User: The target is a DUF952 domain-containing protein from Evansella, possibly just one domain of it.

Target sequence: MIYHILTAEEWEAALKEEQYWPESVDEEGYIHCFTDQQLKTADGSAYPPGKELVLLKIDSAKLDNLVIFEDLNESGTMYPHVYGYLNLDAVVSVTQIANNDTADLTKYIREA

Starting nanobody, numbered sequentially: EVQLVESGGGLVQAGGSLRLSCVASGITLSNRGLAWYRQPPGNERDWVATILLDQTAYADSVKGRFTVSRDNAKNTLYLQMNSLEPEDTATYYCWDHSHKIWGQGTLVTVSS

Structure prediction before any mutation:
């Protein structure tokens, strides 16, 4: 399972369009995702202040597009990148995140 | 064979309510993306509402008046339509994105 964080506005647009195609796909070629371990250390400052956020749990085996684990920013860890749009069929769960504290994202990870 | 069958349409006065049903046969309704569309007479098919997992989204013209829901035990998608207006007159279709199938449609006529 891999995870992605987006705004509630972006998620509503994805539901209407029946796919998720963020600007990062056009600009960088991929969607930045996280493993469950990487959610424990996710940096909340990367997200727009005051916007409602949504956490997607994604079954990478159901994705239409390739997932590559890579460290393009030389951060010291490999991140899963989806090279193309995210088909909504691959979304397993959708969780609302309060954007006032992102340091506690582990509470949104369900045990298997 | 796989089919979606809409029902619950009919003639109703403005301000009234109707509940549309879409029953699937030959498949279990997907929890990935089910939608209602409508086609007003002489116009194109327009998006109305989507349900995916526990998430819903609505066209601006129906927000607050229409509610989409799903009953997995009955294999049925619903559209509750309240405060109906003459502009809501259309043939309503259900759409299952995962299986790429449309229902046959149910006509809703709202008289002034």

Every verdict on binding comes from a computed assessment of the interface, and the structures too are predicted rather than measured.

The first round swaps in L52A, W95F and S98Y. Gain, loss or no change?

Reply: A predicted loss. In the starting nanobody, L52 in CDR2 rests against target W11, L15 and L88, while in CDR3, W95 hydrogen-bonds to target E18 and S98 grazes target D89. The variant has no reliable pose. Alanine covers less hydrophobic surface and phenylalanine lacks tryptophan's NH donor, so either could contribute.

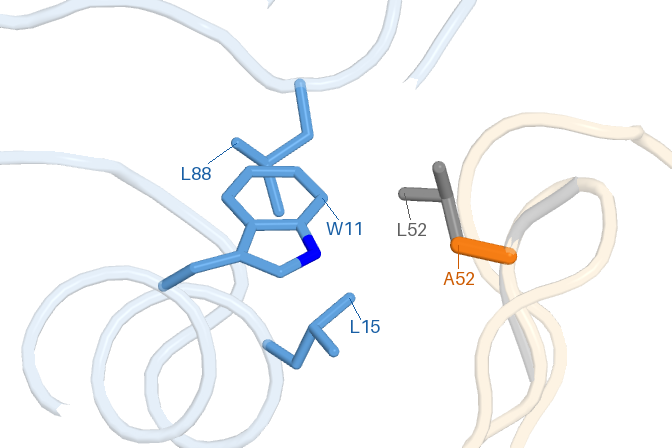
L52A beside target W11, L15 and L88, overlaid on the earlier pose, with the old side chain gray, the new one orange and target residues blue. Throughout, dashed lines are the polar contacts of just the one model drawn; only those that persist from model to model count as bonds in the text.

User: Is the binder improved by T50V, L53T and Y58L?

Reply: It appears not; predicted binding worsens. All three sit in CDR2. L53 lies against target V91, V92 and S93, whereas T50 only brushes target L15 and Y58 target E12. The model cannot place this variant with confidence. A smaller, more polar residue at 53 may cover the valines poorly, but that swap is not isolated.

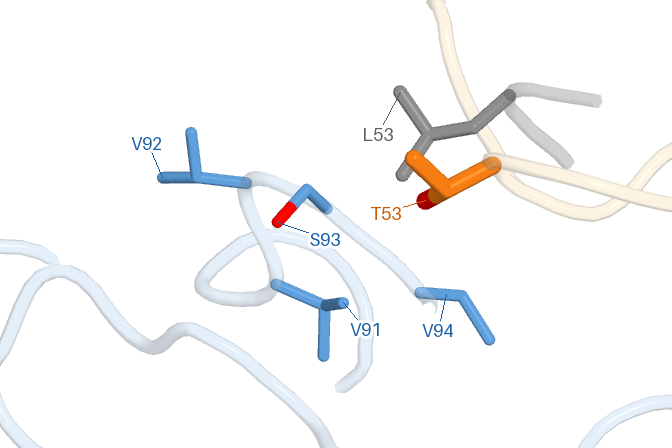
L53T overlaid on the earlier pose, near target V91 through V94.

User: Where does L53N alone land relative to the best design so far?

Reply: Below it in the predictions, with no dependable pose. Asparagine is close to leucine in size but polar, which suggests that the target surface around V91 and V92 prefers a hydrocarbon neighbor.

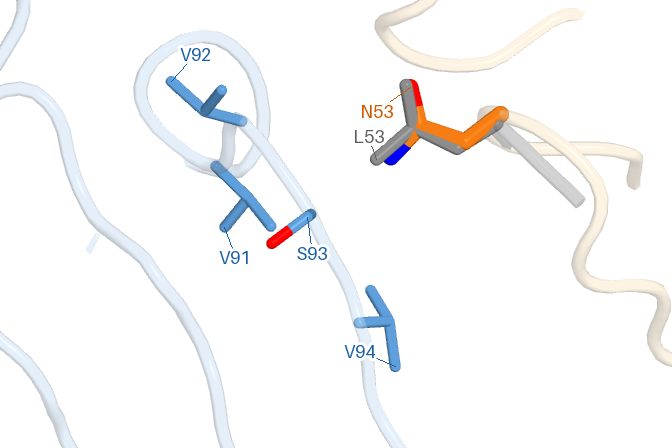
L53N overlaid on the earlier pose, beside target V91 through V94.

User: Gain, loss or no change from L52K?

Reply: A computed loss, and the complex becomes uncertain. Leucine's neighbors, target W11, L15 and L88, form a greasy patch. Lysine would bring a charge there, and burying it without a partner is probably costly.

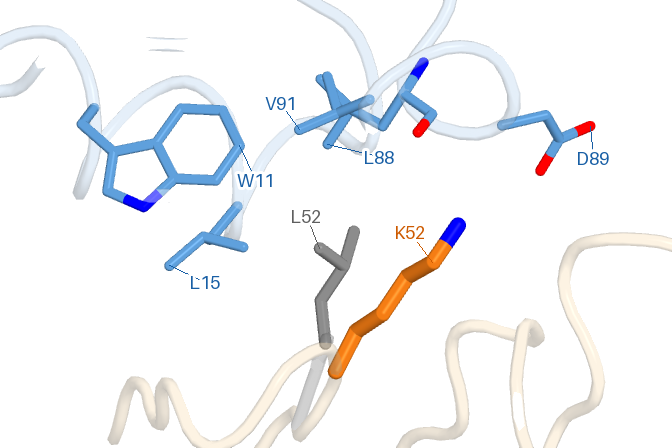
L52K overlaid on the earlier pose, near target W11, L15, L88, D89 and V91.

User: Do R32Y, T50D and Y58L improve the binder?

Reply: Apparently not; modelled binding weakens, and no trustworthy pose emerges. R32 in CDR1 has no consistent target contact in the starting design, and T50 and Y58 have only glancing ones. Aspartate may be unwelcome beside target L15, but the contacts do not settle the cause.

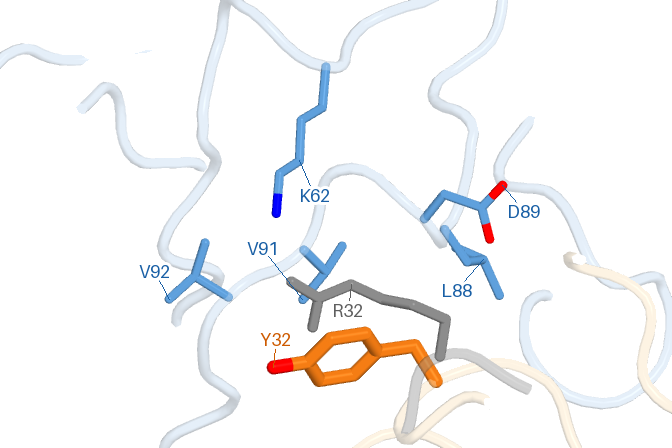
R32Y overlaid on the earlier pose, near target K62, L88, D89, V91 and V92.

User: Where does a variant with N31D, R32H and L52K land?

Reply: Below the best design so far, by prediction, and without a credible pose. Neither CDR1 residue, N31 or R32, touches the target steadily beforehand. L52K already loses ground alone, so a charge on the hydrophobic patch could be explanation enough.

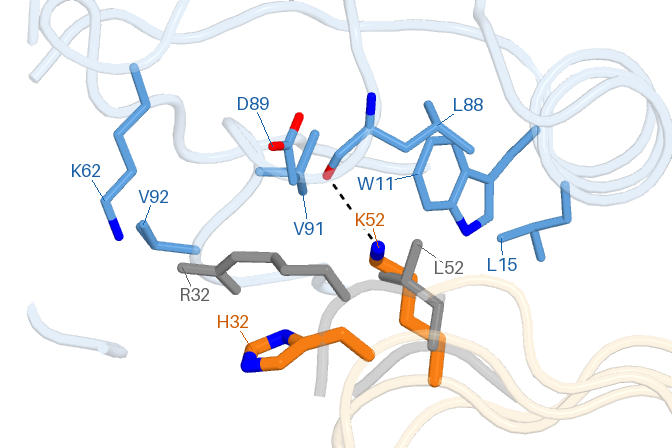
L52K and R32H, with target residues including W11, L15, L88 and D89.

User: R32Y, L52F and L53Y: gain, loss or no change?

Reply: A predicted loss. Three aromatic rings arrive together, two replacing the leucines that meet the target's W11 patch and V91 to S93 stretch. The variant's placement is unresolved. Crowding is possible, but no single ring can be blamed.

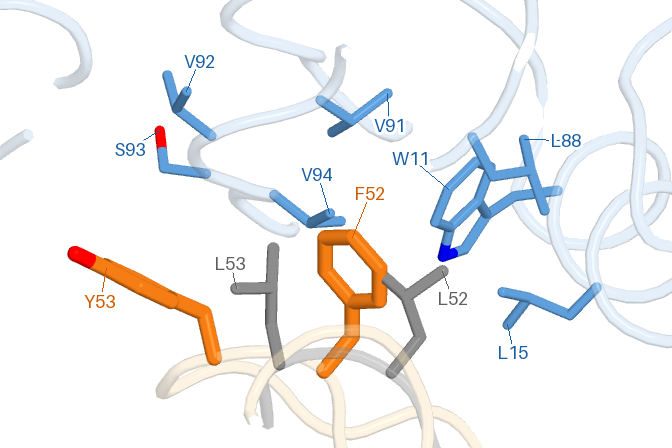
L52F and L53Y, with target W11, L15, L88 and V91 through V94.

User: Is T50R an improvement?

Reply: It seems not; computed binding worsens. T50 only skims target L15, yet with arginine there the model finds no convincing pose. A long, charged side chain may not fit, so even a light contact can mark a restricted site.

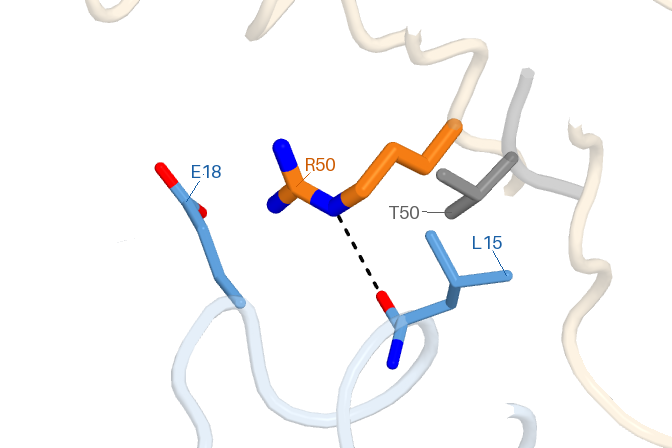
T50R near target L15 and E18.

User: How does a variant with R32I, T56N and S98D compare with the best design so far?

Reply: It is predicted to fall below it, with no reliable pose. Beforehand, R32 lacks a steady partner, T56 in CDR2 grazes target L15, and S98 grazes target D89. Aspartate at 98 might repel D89, though such faint contacts leave the reason open.

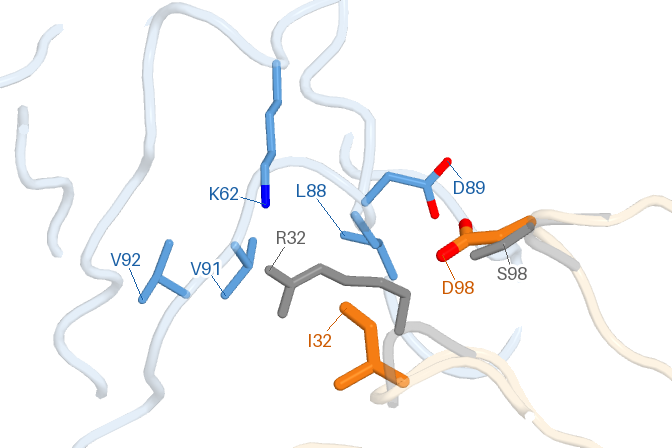
R32I and S98D overlaid on the earlier pose, with target residues including L88, D89 and V91.

User: Gain, loss or no change from L52F alone?

Reply: A predicted gain, and it becomes the best design so far. Phenylalanine keeps leucine's contacts with target W11, L15 and L88 and also reaches V91. The larger nonpolar ring probably fills this patch better, even though binder L53 loses its packing on target S93 and binder Q55 loses its hydrogen bond and packing with target W11. The earlier loss with three rings therefore seems to involve R32Y, L53Y or the combination.

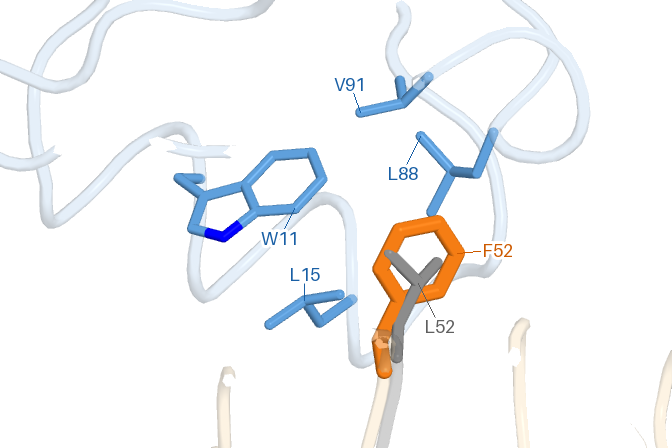
L52F among target W11, L15, L88 and V91.

User: With F52 carried forward, does S98R improve the binder?

Reply: It appears not; predicted binding drops. S98 has no steady contact in this design, and arginine only brushes target D89, forming no salt bridge despite the opposite charges. Binder Q55 gains a hydrogen bond to target Q96, so the contacts do not explain the decline.

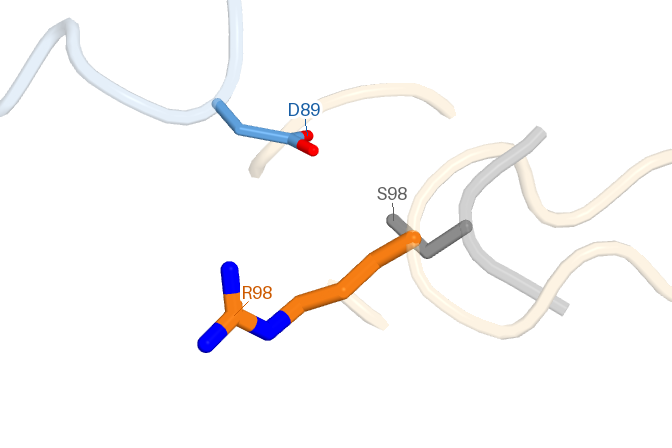
S98R near target D89.

User: Where do R32K, D54Y and A57L put the design?

Reply: Far below the best design so far in the predictions, with no dependable pose. In the F52 design, R32 lies against target D89 and hydrogen-bonds to the backbone of target V91. In CDR2, D54 skims target V94 and A57 sits against target L15. Lysine may not reproduce arginine's bonding, and the two bulkier residues may crowd the interface; these effects cannot be separated.

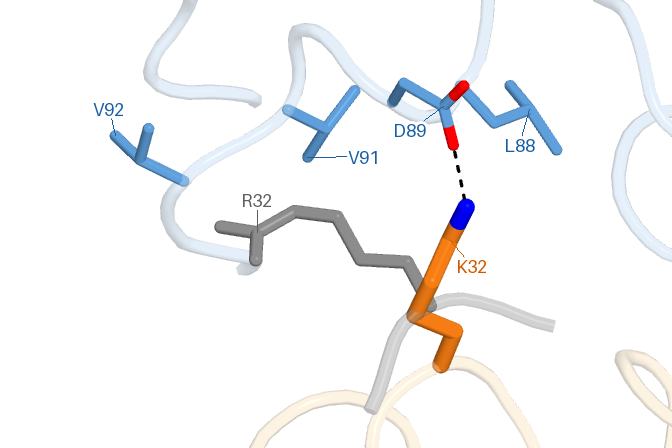
R32K near target L88, D89, V91 and V92.

User: Gain, loss or no change from S30G?

Reply: Essentially no predicted change, so S30 stays. Neither serine nor glycine at this CDR1 position makes steady contact, and the small hydroxyl seems to matter little.

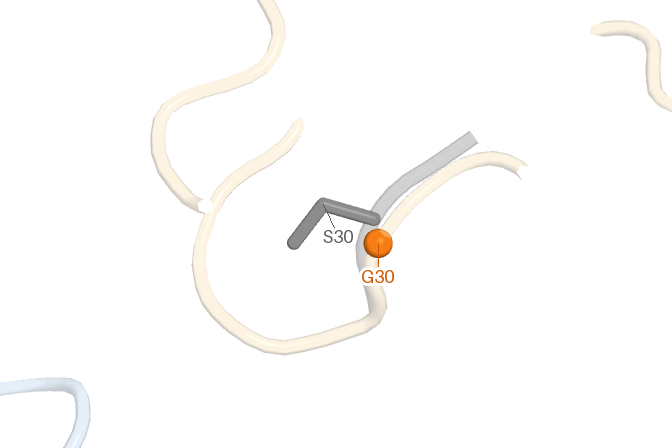
S30G, with no target residue close enough to be drawn.

User: Is the binder improved by N31D, L34Q and H97L?

Reply: It appears so, by a large predicted margin, and all three carry forward with F52. Positions 31 and 34 in CDR1 have no steady target contact before or after. In CDR3, H97 both packs against and hydrogen-bonds to target E18, while leucine keeps only the packing. Elsewhere, binder framework residue Y37 recovers a hydrogen bond to E18 seen in the starting design, and binder Q55 regains its bond and packing with target W11. The nanobody may be seated better overall, but no single swap can take the credit.

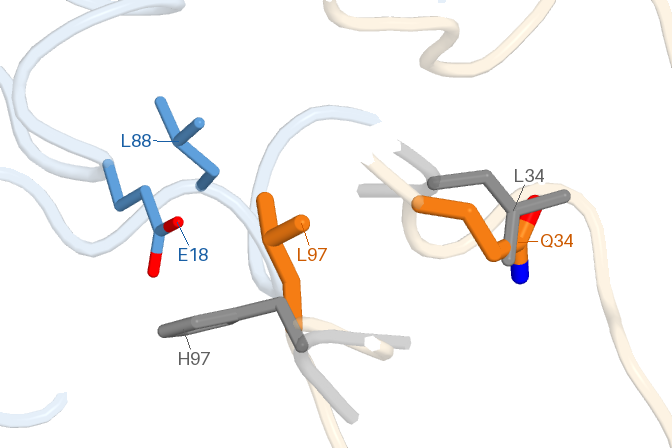
H97L and L34Q, with target E18 and L88.

User: Where does a variant with Y58L, W95F and L97R land?

Reply: Far below the best design so far, as modelled. Position 58 grazes target E12 either way. F95 touches target E18 but cannot supply tryptophan's hydrogen bond. R97 packs against target E18 and L88 and forms a salt bridge with D89, and binder T50 gains packing and a backbone hydrogen bond with target L15. The added contacts do not rescue the design. Losing a donor to E18 is a plausible cause, though it is not tested alone.

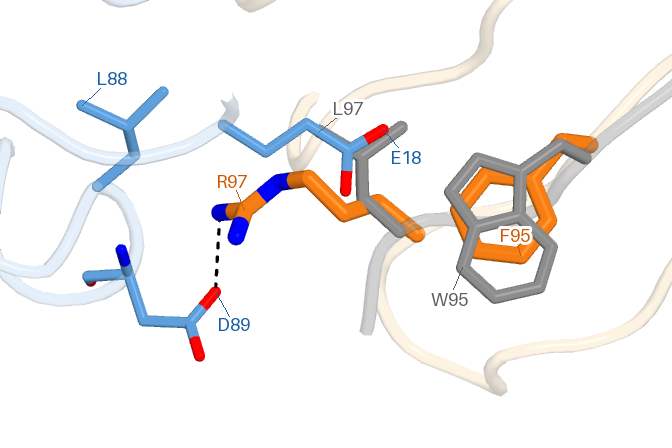
L97R and W95F, with target E18, L88 and D89.

User: Gain, loss or no change from R32H, Q34L and F52I?

Reply: A large predicted loss. R32 now hydrogen-bonds to the target backbone at both D89 and V91, whereas the shorter histidine reaches only D89. Isoleucine at 52 keeps target L15 and L88 but gives up W11 and V91. Position 34 returns to leucine, still without steady contact. Binder Y37 adds packing on target E18, but binder Q55 lets go of target W11. Thinner coverage of the hydrophobic patch probably contributes, perhaps along with the other changes.

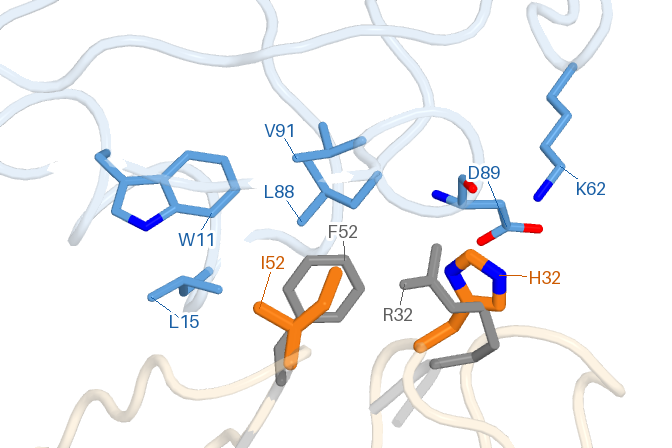
F52I and R32H, with target residues including W11, L15, L88, D89 and V91.

User: Do F52Q, L53V and W95Y improve the binder?

Reply: It appears not; predicted binding worsens sharply, and no credible pose remains. Glutamine puts a polar amide where F52 covers target W11, L15, L88 and V91. Valine shortens L53, which by now only brushes target V91 through V94. Tyrosine can donate a hydrogen bond, but with different geometry from that between W95 and target E18. Any of these could contribute.

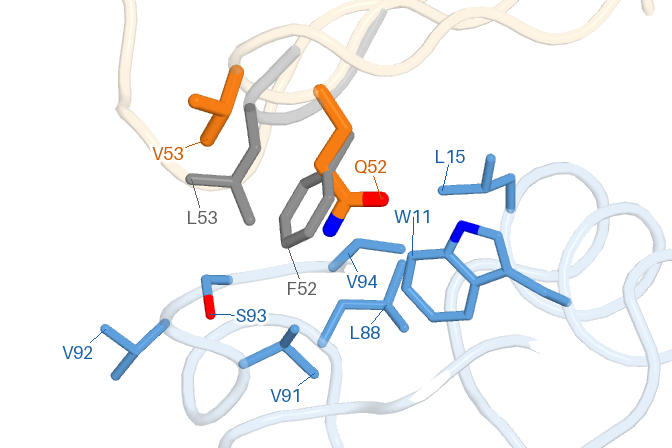
F52Q and L53V overlaid on the earlier pose, with target W11, L15, L88 and V91 through V94.

User: Which design is best overall, and what does this target want from a binder?

Reply: The best carries N31D, L34Q, L52F and H97L. It is predicted to bind far better than the start, with moderate confidence in its interface.

Final sequence: EVQLVESGGGLVQAGGSLRLSCVASGITLSDRGQAWYRQPPGNERDWVATIFLDQTAYADSVKGRFTVSRDNAKNTLYLQMNSLEPEDTATYYCWDLSHKIWGQGTLVTVSS

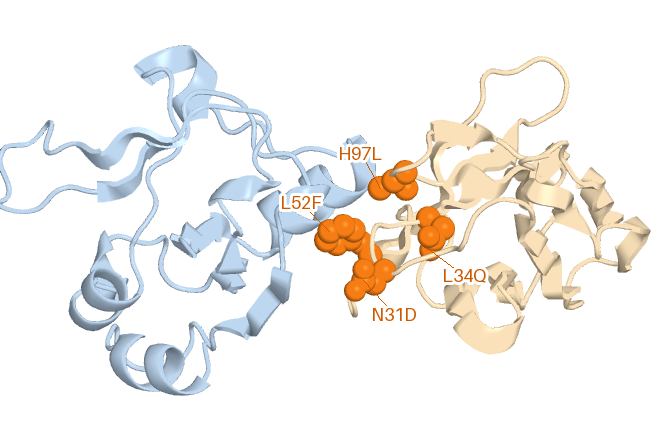
The whole final complex, with the target pale blue, the binder pale orange and side chains that differ from the start as orange spheres.

The predictions favor a large hydrophobic side chain at binder position 52, covering target W11, L15, L88 and V91. Phenylalanine does best among those tried, and it is the only swap that gains on its own. Around that patch, binder A57 meets target L15, and binder Q55 packs against target W11 and V94 while hydrogen-bonding to W11.

The modelled interface also has polar anchors. Binder Y37 and W95 donate hydrogen bonds to target E18, with nonpolar L97 alongside, and binder R32 reaches the target backbone at D89 and V91. From the framework, W47 rests on target K16 and K63 forms a salt bridge with target E12. D31 and Q34 belong to the best combination, but their individual value is unknown.

The predictions most directly disfavor lysine at binder position 52, asparagine at 53, and arginine at 50 or 98. Every variant replacing R32 or W95 also fares worse, although always alongside other swaps, so keeping both is the cautious choice.